# Mutating a minibinder against human heterogeneous nuclear ribonucleoprotein F

Target sequence: MGSSHHHHHHSSGLVPRGSHMASMTGGQQMGRGSNSADSANDGFVRLRGLPFGCTKEEIVQFFSGLEIVPNGITLPVDPEGKITGEAFVQFASQELAEKALGKHKERIGHRYIEVFKSSQEEVRSY

Starting binder, 79 residues: LRRILRRLSPEQREVFLDMIYMLEDYENASREARRFYRRQMRHNRREYRKYRPFFEELLAETSSRRERRRYRFMIRMLQ

Structure prediction before any mutation:
């Protein structure tokens, strides 16, 4: 942990900013129409206001105690390749996602993070 | 920039670097994301305003046109 960073929390100088965008390819969904299951959010939330270079580890820590499914964090890229400041997170259950909504406007560092209900369809169509 | 960082406490460095990274994020952001980053700058204005003199030092020391625009923008956001 300390051997690979500045001693400060999340530094853009040590975290390759482009690598977050590459990891989102596994989050694309096929075959689902608009939110056909609609049984609440299927464990998905959407984050807004993230610093570019925010790591998946930092998102996991933000939701400490709420289990995120393997590969459950998607950092989308806008069609023009610009920074969106958003992420999608799939929790292990709808109940955990509902608890995650309670962290709305809590902070990662100095950035307050908005947390919204989302769905697999929204991730797919982003 | 290193000269300024040496004068800051670890906590102050964290804030100052976040402000610099916020400017980079803003410059590379989509139009919608820029609106949110501006809101975040305004939300943090009271804390960020303490660092305005350091951005004025950066502005005085750099000849890069792009960097001068960047620092002027932050200074104006903090007024």
């Amino acid at each position: 942990m300390g051997s690979s960073h500045h001693h400060h929390h999340h530094s853009s100088g040590l975290v390759p900013r482009g690598s977050h965008m590459a990891s989102m390819t596994g989050g694309q969904q096929m075959g689902r129409g608009s939110n056909s299951a609609d049984s609440a959010n299927d464990g998905f939330v959407r984050l807004r206001g993230l610093p570019f270079g925010c790591t998946k580890e930092e998102i996991v820590q933000f939701f400490s105690g709420l289990e995120i499914v393997p590969n459950g964090i998607t950092l989308p890229v806008d069609p023009e390749g610009k920074i969106t400041g958003e992420a999608f997170v799939q929790f292990a259950s709808q109940e955990l996602a509902e608890k995650a909504l309670g962290k709305h406007k809590e902070r990662i560092g100095h950035r307050y993070i908005e947390v919204f209900k989302s769905s697999q369809e929204e991730v797919r169509s982003y | 920039l290193r000269r300024i960082l040496r004068r800051l406490s670890p906590e102050q460095r964290e804030v100052f670097l976040d402000m610099i990274y916020m400017l980079e994020d803003y410059e590379n952001a989509s139009r919608e994301a820029r609106r949110f980053y501006r809101r975040q700058m305004r939300h943090n204005r009271r804390e960020y305003r303490k660092y305005r003199p350091f951005f004025e030092e950066l502005l005085a020391e750099t000849s890069s046109r792009r960097e001068r625009r960047r620092y002027r923008f932050m200074i104006r956001m903090l007024q």

All structures here were computed rather than measured, and every binding outcome is a prediction from a modelled interface.

## 1. F36→Q

Binder F36, in helix 3, rested against target R48. Swapped into the starting design, glutamine sharply impaired predicted binding. Q36 still reached that arginine, but the binder shifted, loosening contacts with target H110, R111 and I83. The flat ring probably seated the helix better than a flexible amide could.

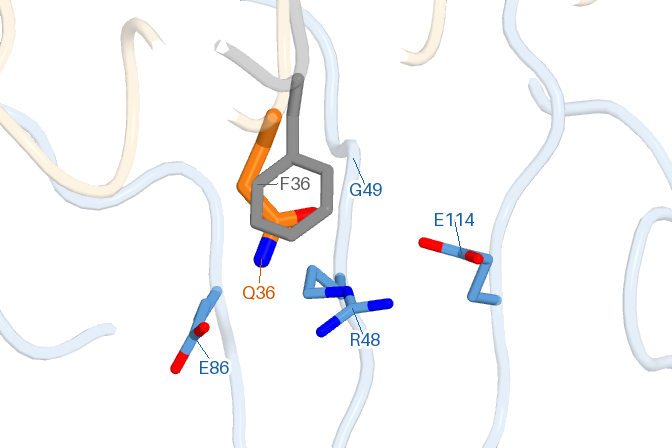
F36→Q near target R48, G49, E86 and E114, with the old side chain gray, the new one orange and target residues blue. Throughout, dashed lines are the polar contacts of just the one model drawn; the text counts only contacts that most of the models share.

## 2. Y21→F/Y48→L

Binder Y21 grazed target R17 and R111, while Y48 grazed H110. The pair was classed as reducing predicted affinity. F21 still brushed R111, but L48 had no lasting contact. Binder E47 gained a salt bridge to target R107, and N44 lost its hydrogen bond to the H110 backbone, perhaps an unfavorable exchange.

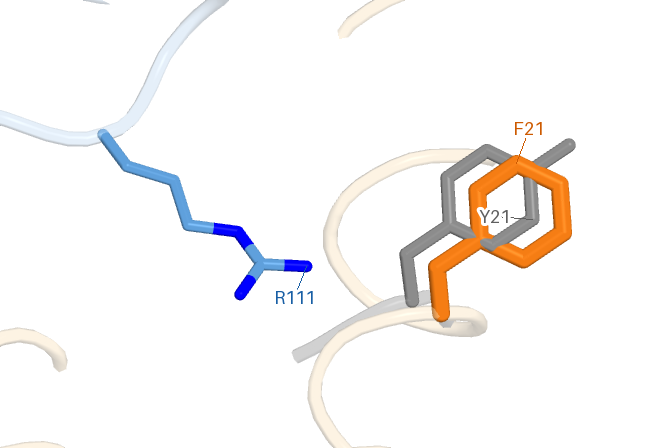
Y21→F beside target R111, with the old binder laid onto the new pose.

## 3. Y21→Q/A29→G

Alongside the peripheral Y21, this candidate changed A29, a binder loop residue skimming target K82 and I83. Computed binding was far weaker, and no reliable pose emerged. Glycine may have slackened the loop, whose neighboring N28 and S30 hydrogen-bonded to target I83, though either mutation could have been responsible.

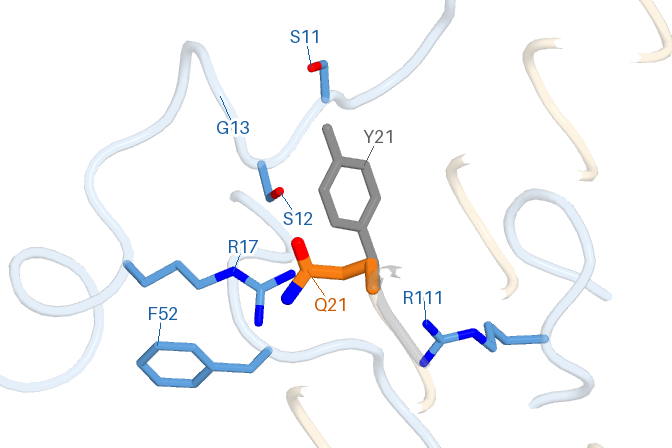
Y21→Q overlaid on the earlier pose, near target R17, F52 and R111.

## 4. A33→I/Y48→R

In binder helix 3, A33 sat against target T84 and Y48 lightly touched H110. With both replaced, predicted binding fell steeply. The binder could not be placed with confidence. Branched isoleucine may have been too bulky beside T84, but its effect was not isolated.

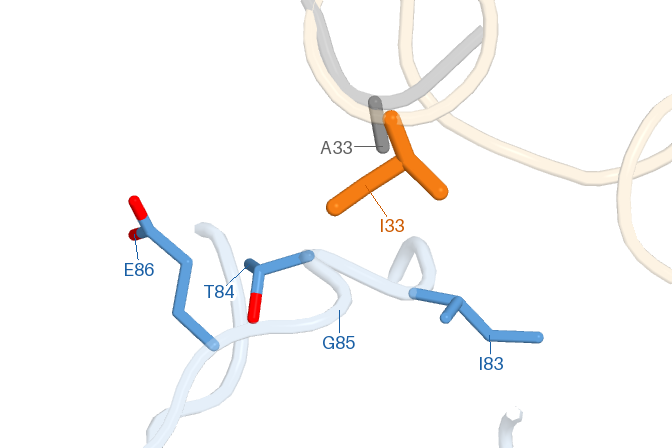
A33→I overlaid on the earlier pose, beside target I83, T84, G85 and E86.

## 5. D18→Q/R39→Y

Binder D18 lay against target H110 and formed a salt bridge with R111; binder R39 sat near the like-charged target R48. This combination proved very damaging to predicted binding and left the pose uncertain. Losing the acid may have outweighed any relief from repulsion, or the tyrosine may have fitted poorly.

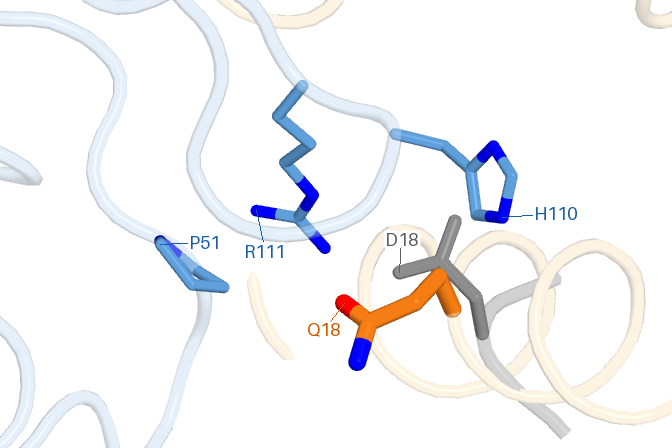
D18→Q with target P51, H110 and R111.

## 6. E14→K/E24→Q

These two acids in binder helix 2 made only glancing contacts, E14 with target H110 and E24 with R17. Introduced into the incumbent, the mutations greatly impaired modelled binding. K14 made no stable contact, and Q24 brushed target K82. The binder slid, so that L17 and D18 met target F52 in place of D25, and N28 lost its backbone bond to I83. Removing negative charge plausibly suited this arginine-rich surface badly.

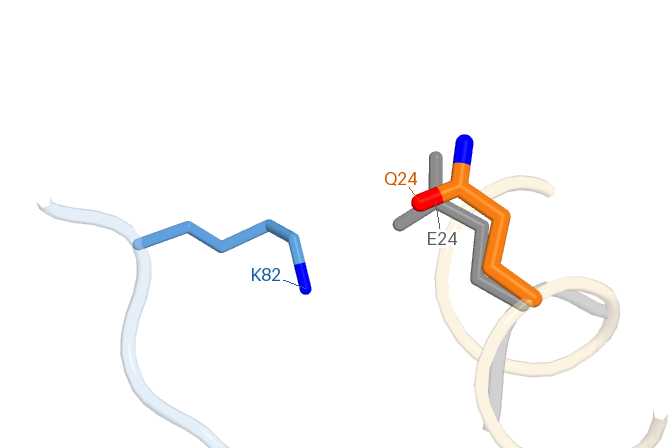
E24→Q beside target K82, with the old binder laid onto the new pose.

## 7. P10→I

Binder P10, early in helix 2, had no persistent contact with the target. The mutation was classed as lowering predicted affinity. Isoleucine made no stable contact either, while binder V15 came away from target H110. Direct contacts did not explain this; proline may have helped set the start of the helix.

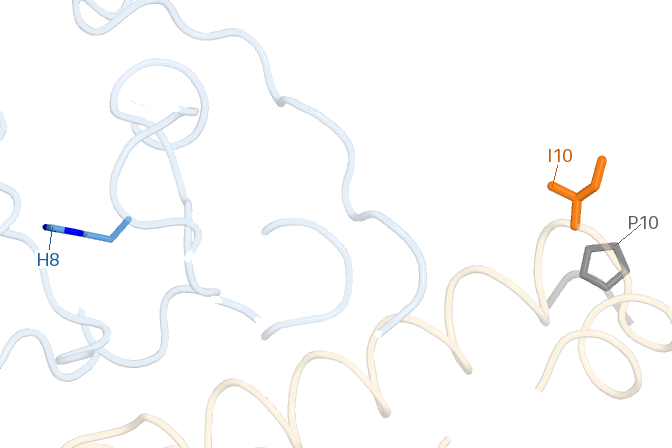
P10→I with target H8.

## 8. A33→L/H43→D

Binder A33 met target T84, and H43 leaned on target Y112. The calculation gave much weaker binding, without a dependable pose. Enlarging A33 may again have caused crowding, although exchanging a ring for a carboxylate beside Y112 was equally suspect.

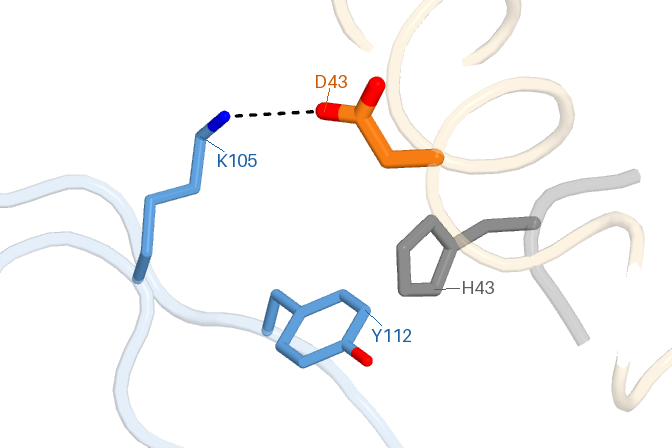
H43→D near target K105 and Y112.

## 9. R13→L/F36→Q

Binder R13 had no regular partner on the target, whereas F36 lay against target R48. When both were changed, predicted binding dropped heavily, and the complex had no convincing arrangement. F36→Q had been harmful alone, making it the likely cause.

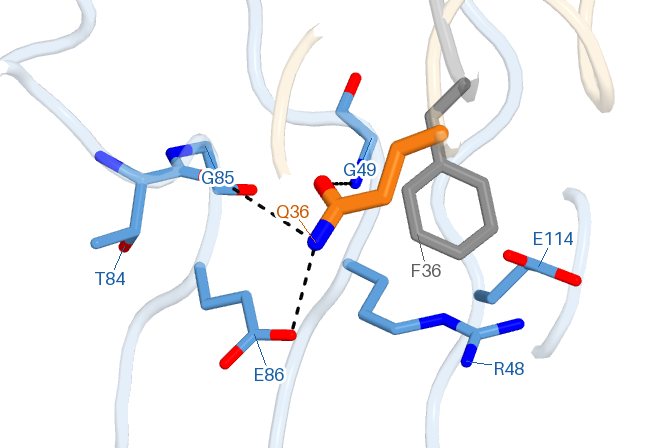
F36→Q among target R48, G49, T84, G85, E86 and E114.

## 10. Q40→Y

Binder Q40 hydrogen-bonded to the backbones of target G49 and Y112 and nestled against R111 and Y112. Tyrosine was predicted to be severely detrimental to binding. No trustworthy pose remained. A bulky ring presumably could neither fit this space nor reproduce the amide's bridge between two stretches of backbone.

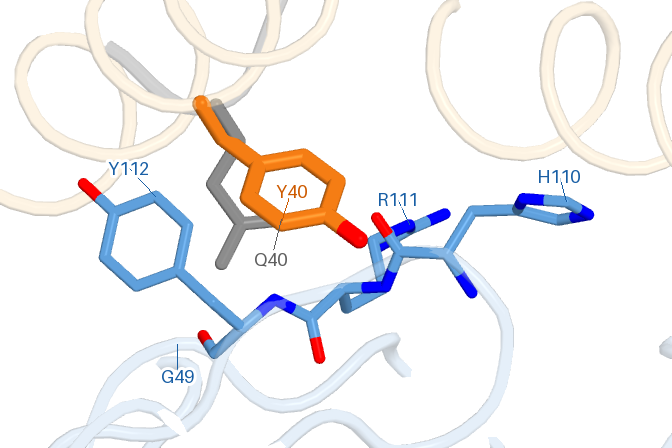
Q40→Y overlaid on the earlier pose, among target G49, H110, R111 and Y112.

## 11. A29→Y

Binder A29 only skimmed target K82 and I83. Placed in the incumbent, tyrosine greatly weakened predicted binding, and the docking became unreliable. Such a light contact explained little, but with the earlier glycine candidate, the result suggested a loop sensitive to changes in either bulk or flexibility.

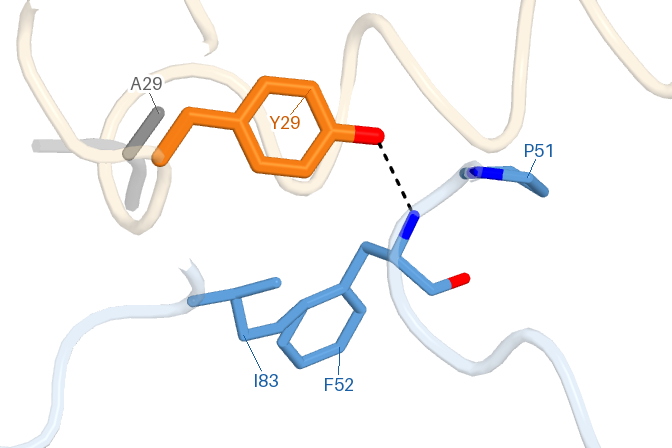
A29→Y near target P51, F52 and I83.

## 12. N44→D

Binder N44, in helix 3, hydrogen-bonded to the backbone of target H110. The mutation was classed as enhancing predicted affinity, and this candidate became the incumbent. D44 exchanged that bond for a salt bridge with target R107, while binder E14 settled against H110 and Y37 against G49. Aspartate probably worked by supplying a complementary charge with almost no change in size.

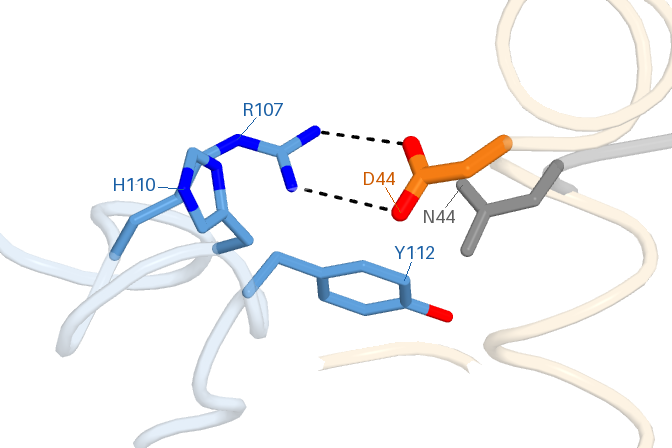
N44→D with target R107, H110 and Y112.

## 13. Y37→V

In the incumbent, now carrying D44, Y37 lay against target G49 and I83 and hydrogen-bonded to the L50 backbone. Computed binding with valine was far weaker. V37 touched target F52 instead, and the binder moved, pulling E14 and D18 off H110. Valine apparently lacked the reach and hydroxyl needed to anchor helix 3.

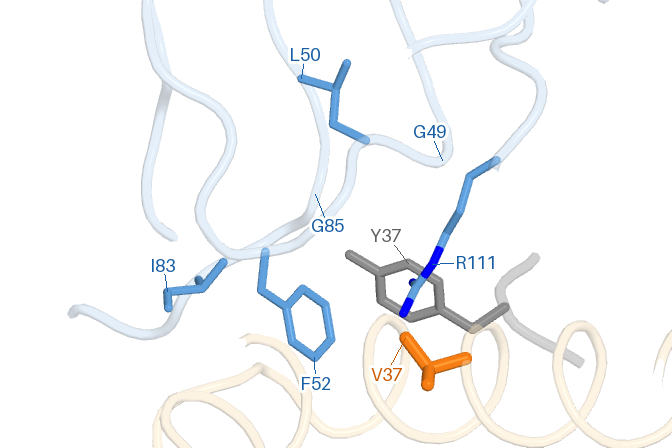
Y37→V among target G49, L50, F52, I83, G85 and R111.

## 14. D18→W/Y37→E

This candidate replaced both binder D18, the salt-bridge partner of target R111, and Y37, which bonded to the L50 backbone. Predicted binding went down markedly. W18 lay against target H110 and R111, and E37 took up a salt bridge to R111, but the pose shifted and binder D25 lost its bond to the F52 backbone. Relocating the charge seemingly could not substitute for the original geometry.

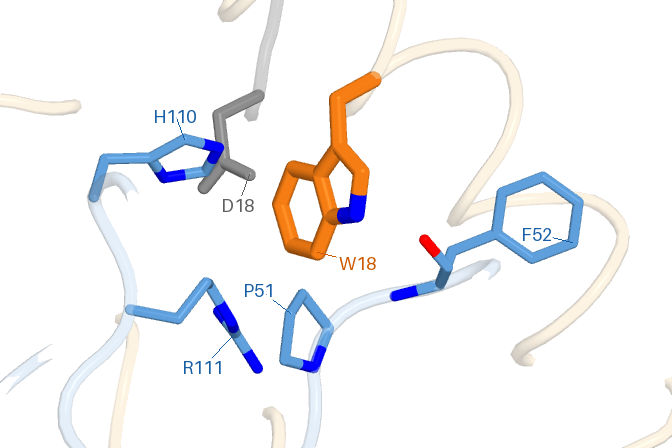
D18→W near target P51, F52, H110 and R111.

## 15. Y21→R/Y48→R

Binder Y21 brushed target R111, and Y48 brushed H110. Together the arginines improved predicted binding, and both joined D44 in the incumbent. R21 remained marginal, but binder R48 hydrogen-bonded to the H110 backbone despite lying near the positive target R107, and D25 gained contact with I83. The new bond may have helped, with D44 perhaps offsetting the repulsion, but neither mutation was tested alone. Y48→R had appeared in the poor fourth candidate, though with A33→I and without D44.

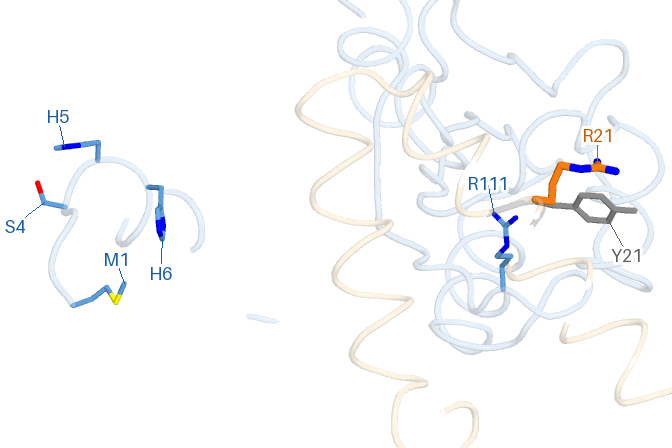
Y21→R near target M1, S4, H5, H6 and R111.

## 16. E14→R

Binder E14 now both touched and hydrogen-bonded to target H110. In this incumbent, arginine strongly impaired predicted binding. R14 kept the contact but not the hydrogen bond. As with the earlier lysine, a positive charge here was probably unwelcome near target H110 and R111.

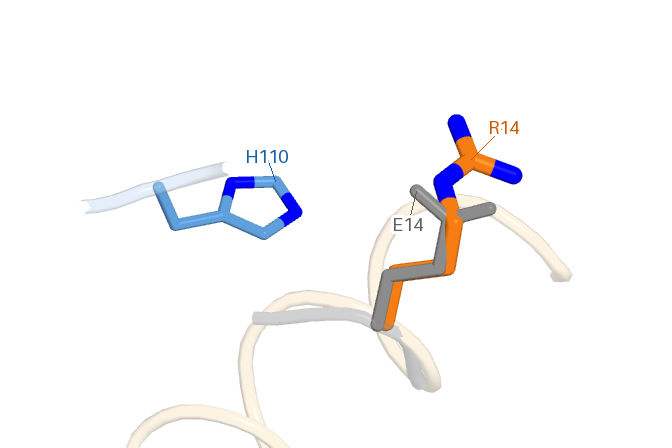
E14→R beside target H110.

## 17. D25→K/S30→W

Binder D25 formed a salt bridge with target R111, bonded to the F52 backbone and touched F52 and I83; S30 paired backbone to backbone with I83. The candidate was classed as greatly reducing predicted affinity and yielded no credible pose. Charge reversal beside R111 and a bulky residue in the loop were both plausible causes.

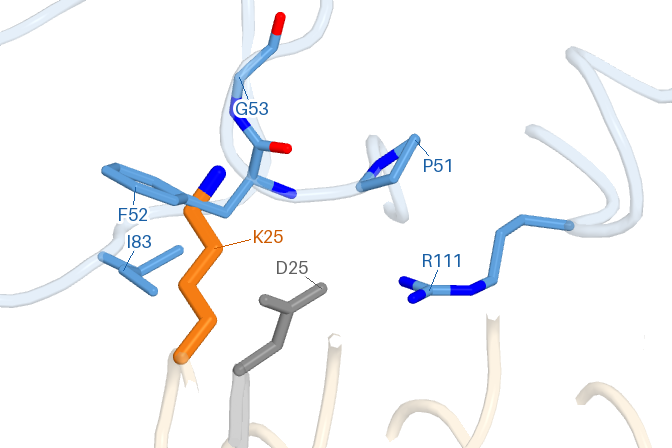
D25→K overlaid on the earlier pose, near target P51, F52, G53, I83 and R111.

## The final design and what the target favors

The best design was candidate 15, carrying Y21→R/N44→D/Y48→R. Its interface was modelled confidently, and its predicted binding was far better than that of the starting design.

Final sequence: LRRILRRLSPEQREVFLDMIRMLEDYENASREARRFYRRQMRHDRRERRKYRPFFEELLAETSSRRERRRYRFMIRMLQ

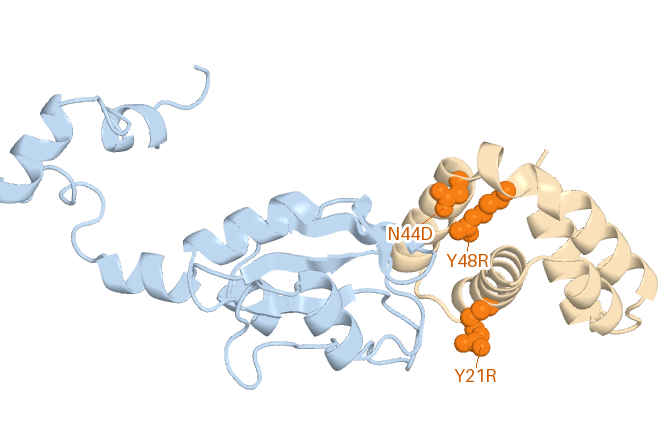
The final complex, with the target pale blue, the binder pale orange and the side chains that differ from the start as orange spheres.

The predictions favor precisely placed acids along the target's basic patch: binder D18 and D25 at R111, D44 at R107 and E14 at H110. Binder V15 and M22 add nonpolar contact with H110 and R111. In helix 3, they favor aromatic F36 against target R48 and G49, Y37 reaching the L50 backbone, and the Q40 amide bridging the backbones of G49 and Y112, with H43 alongside Y112. Arginines at binder positions 21 and 48 were favorable as a pair, so positive charge can be accommodated at the margins.

The predictions also favor preserving the backbone pairing of binder N28 and S30 with target I83, and keeping alanine at position 29. They argue against bulk at binder position 40, a positive charge at 14, and replacing P10 or the rings at 36 and 37. Enlarging A33 and removing the acids at 18 or 25 also look best avoided, although that evidence came only from double mutations.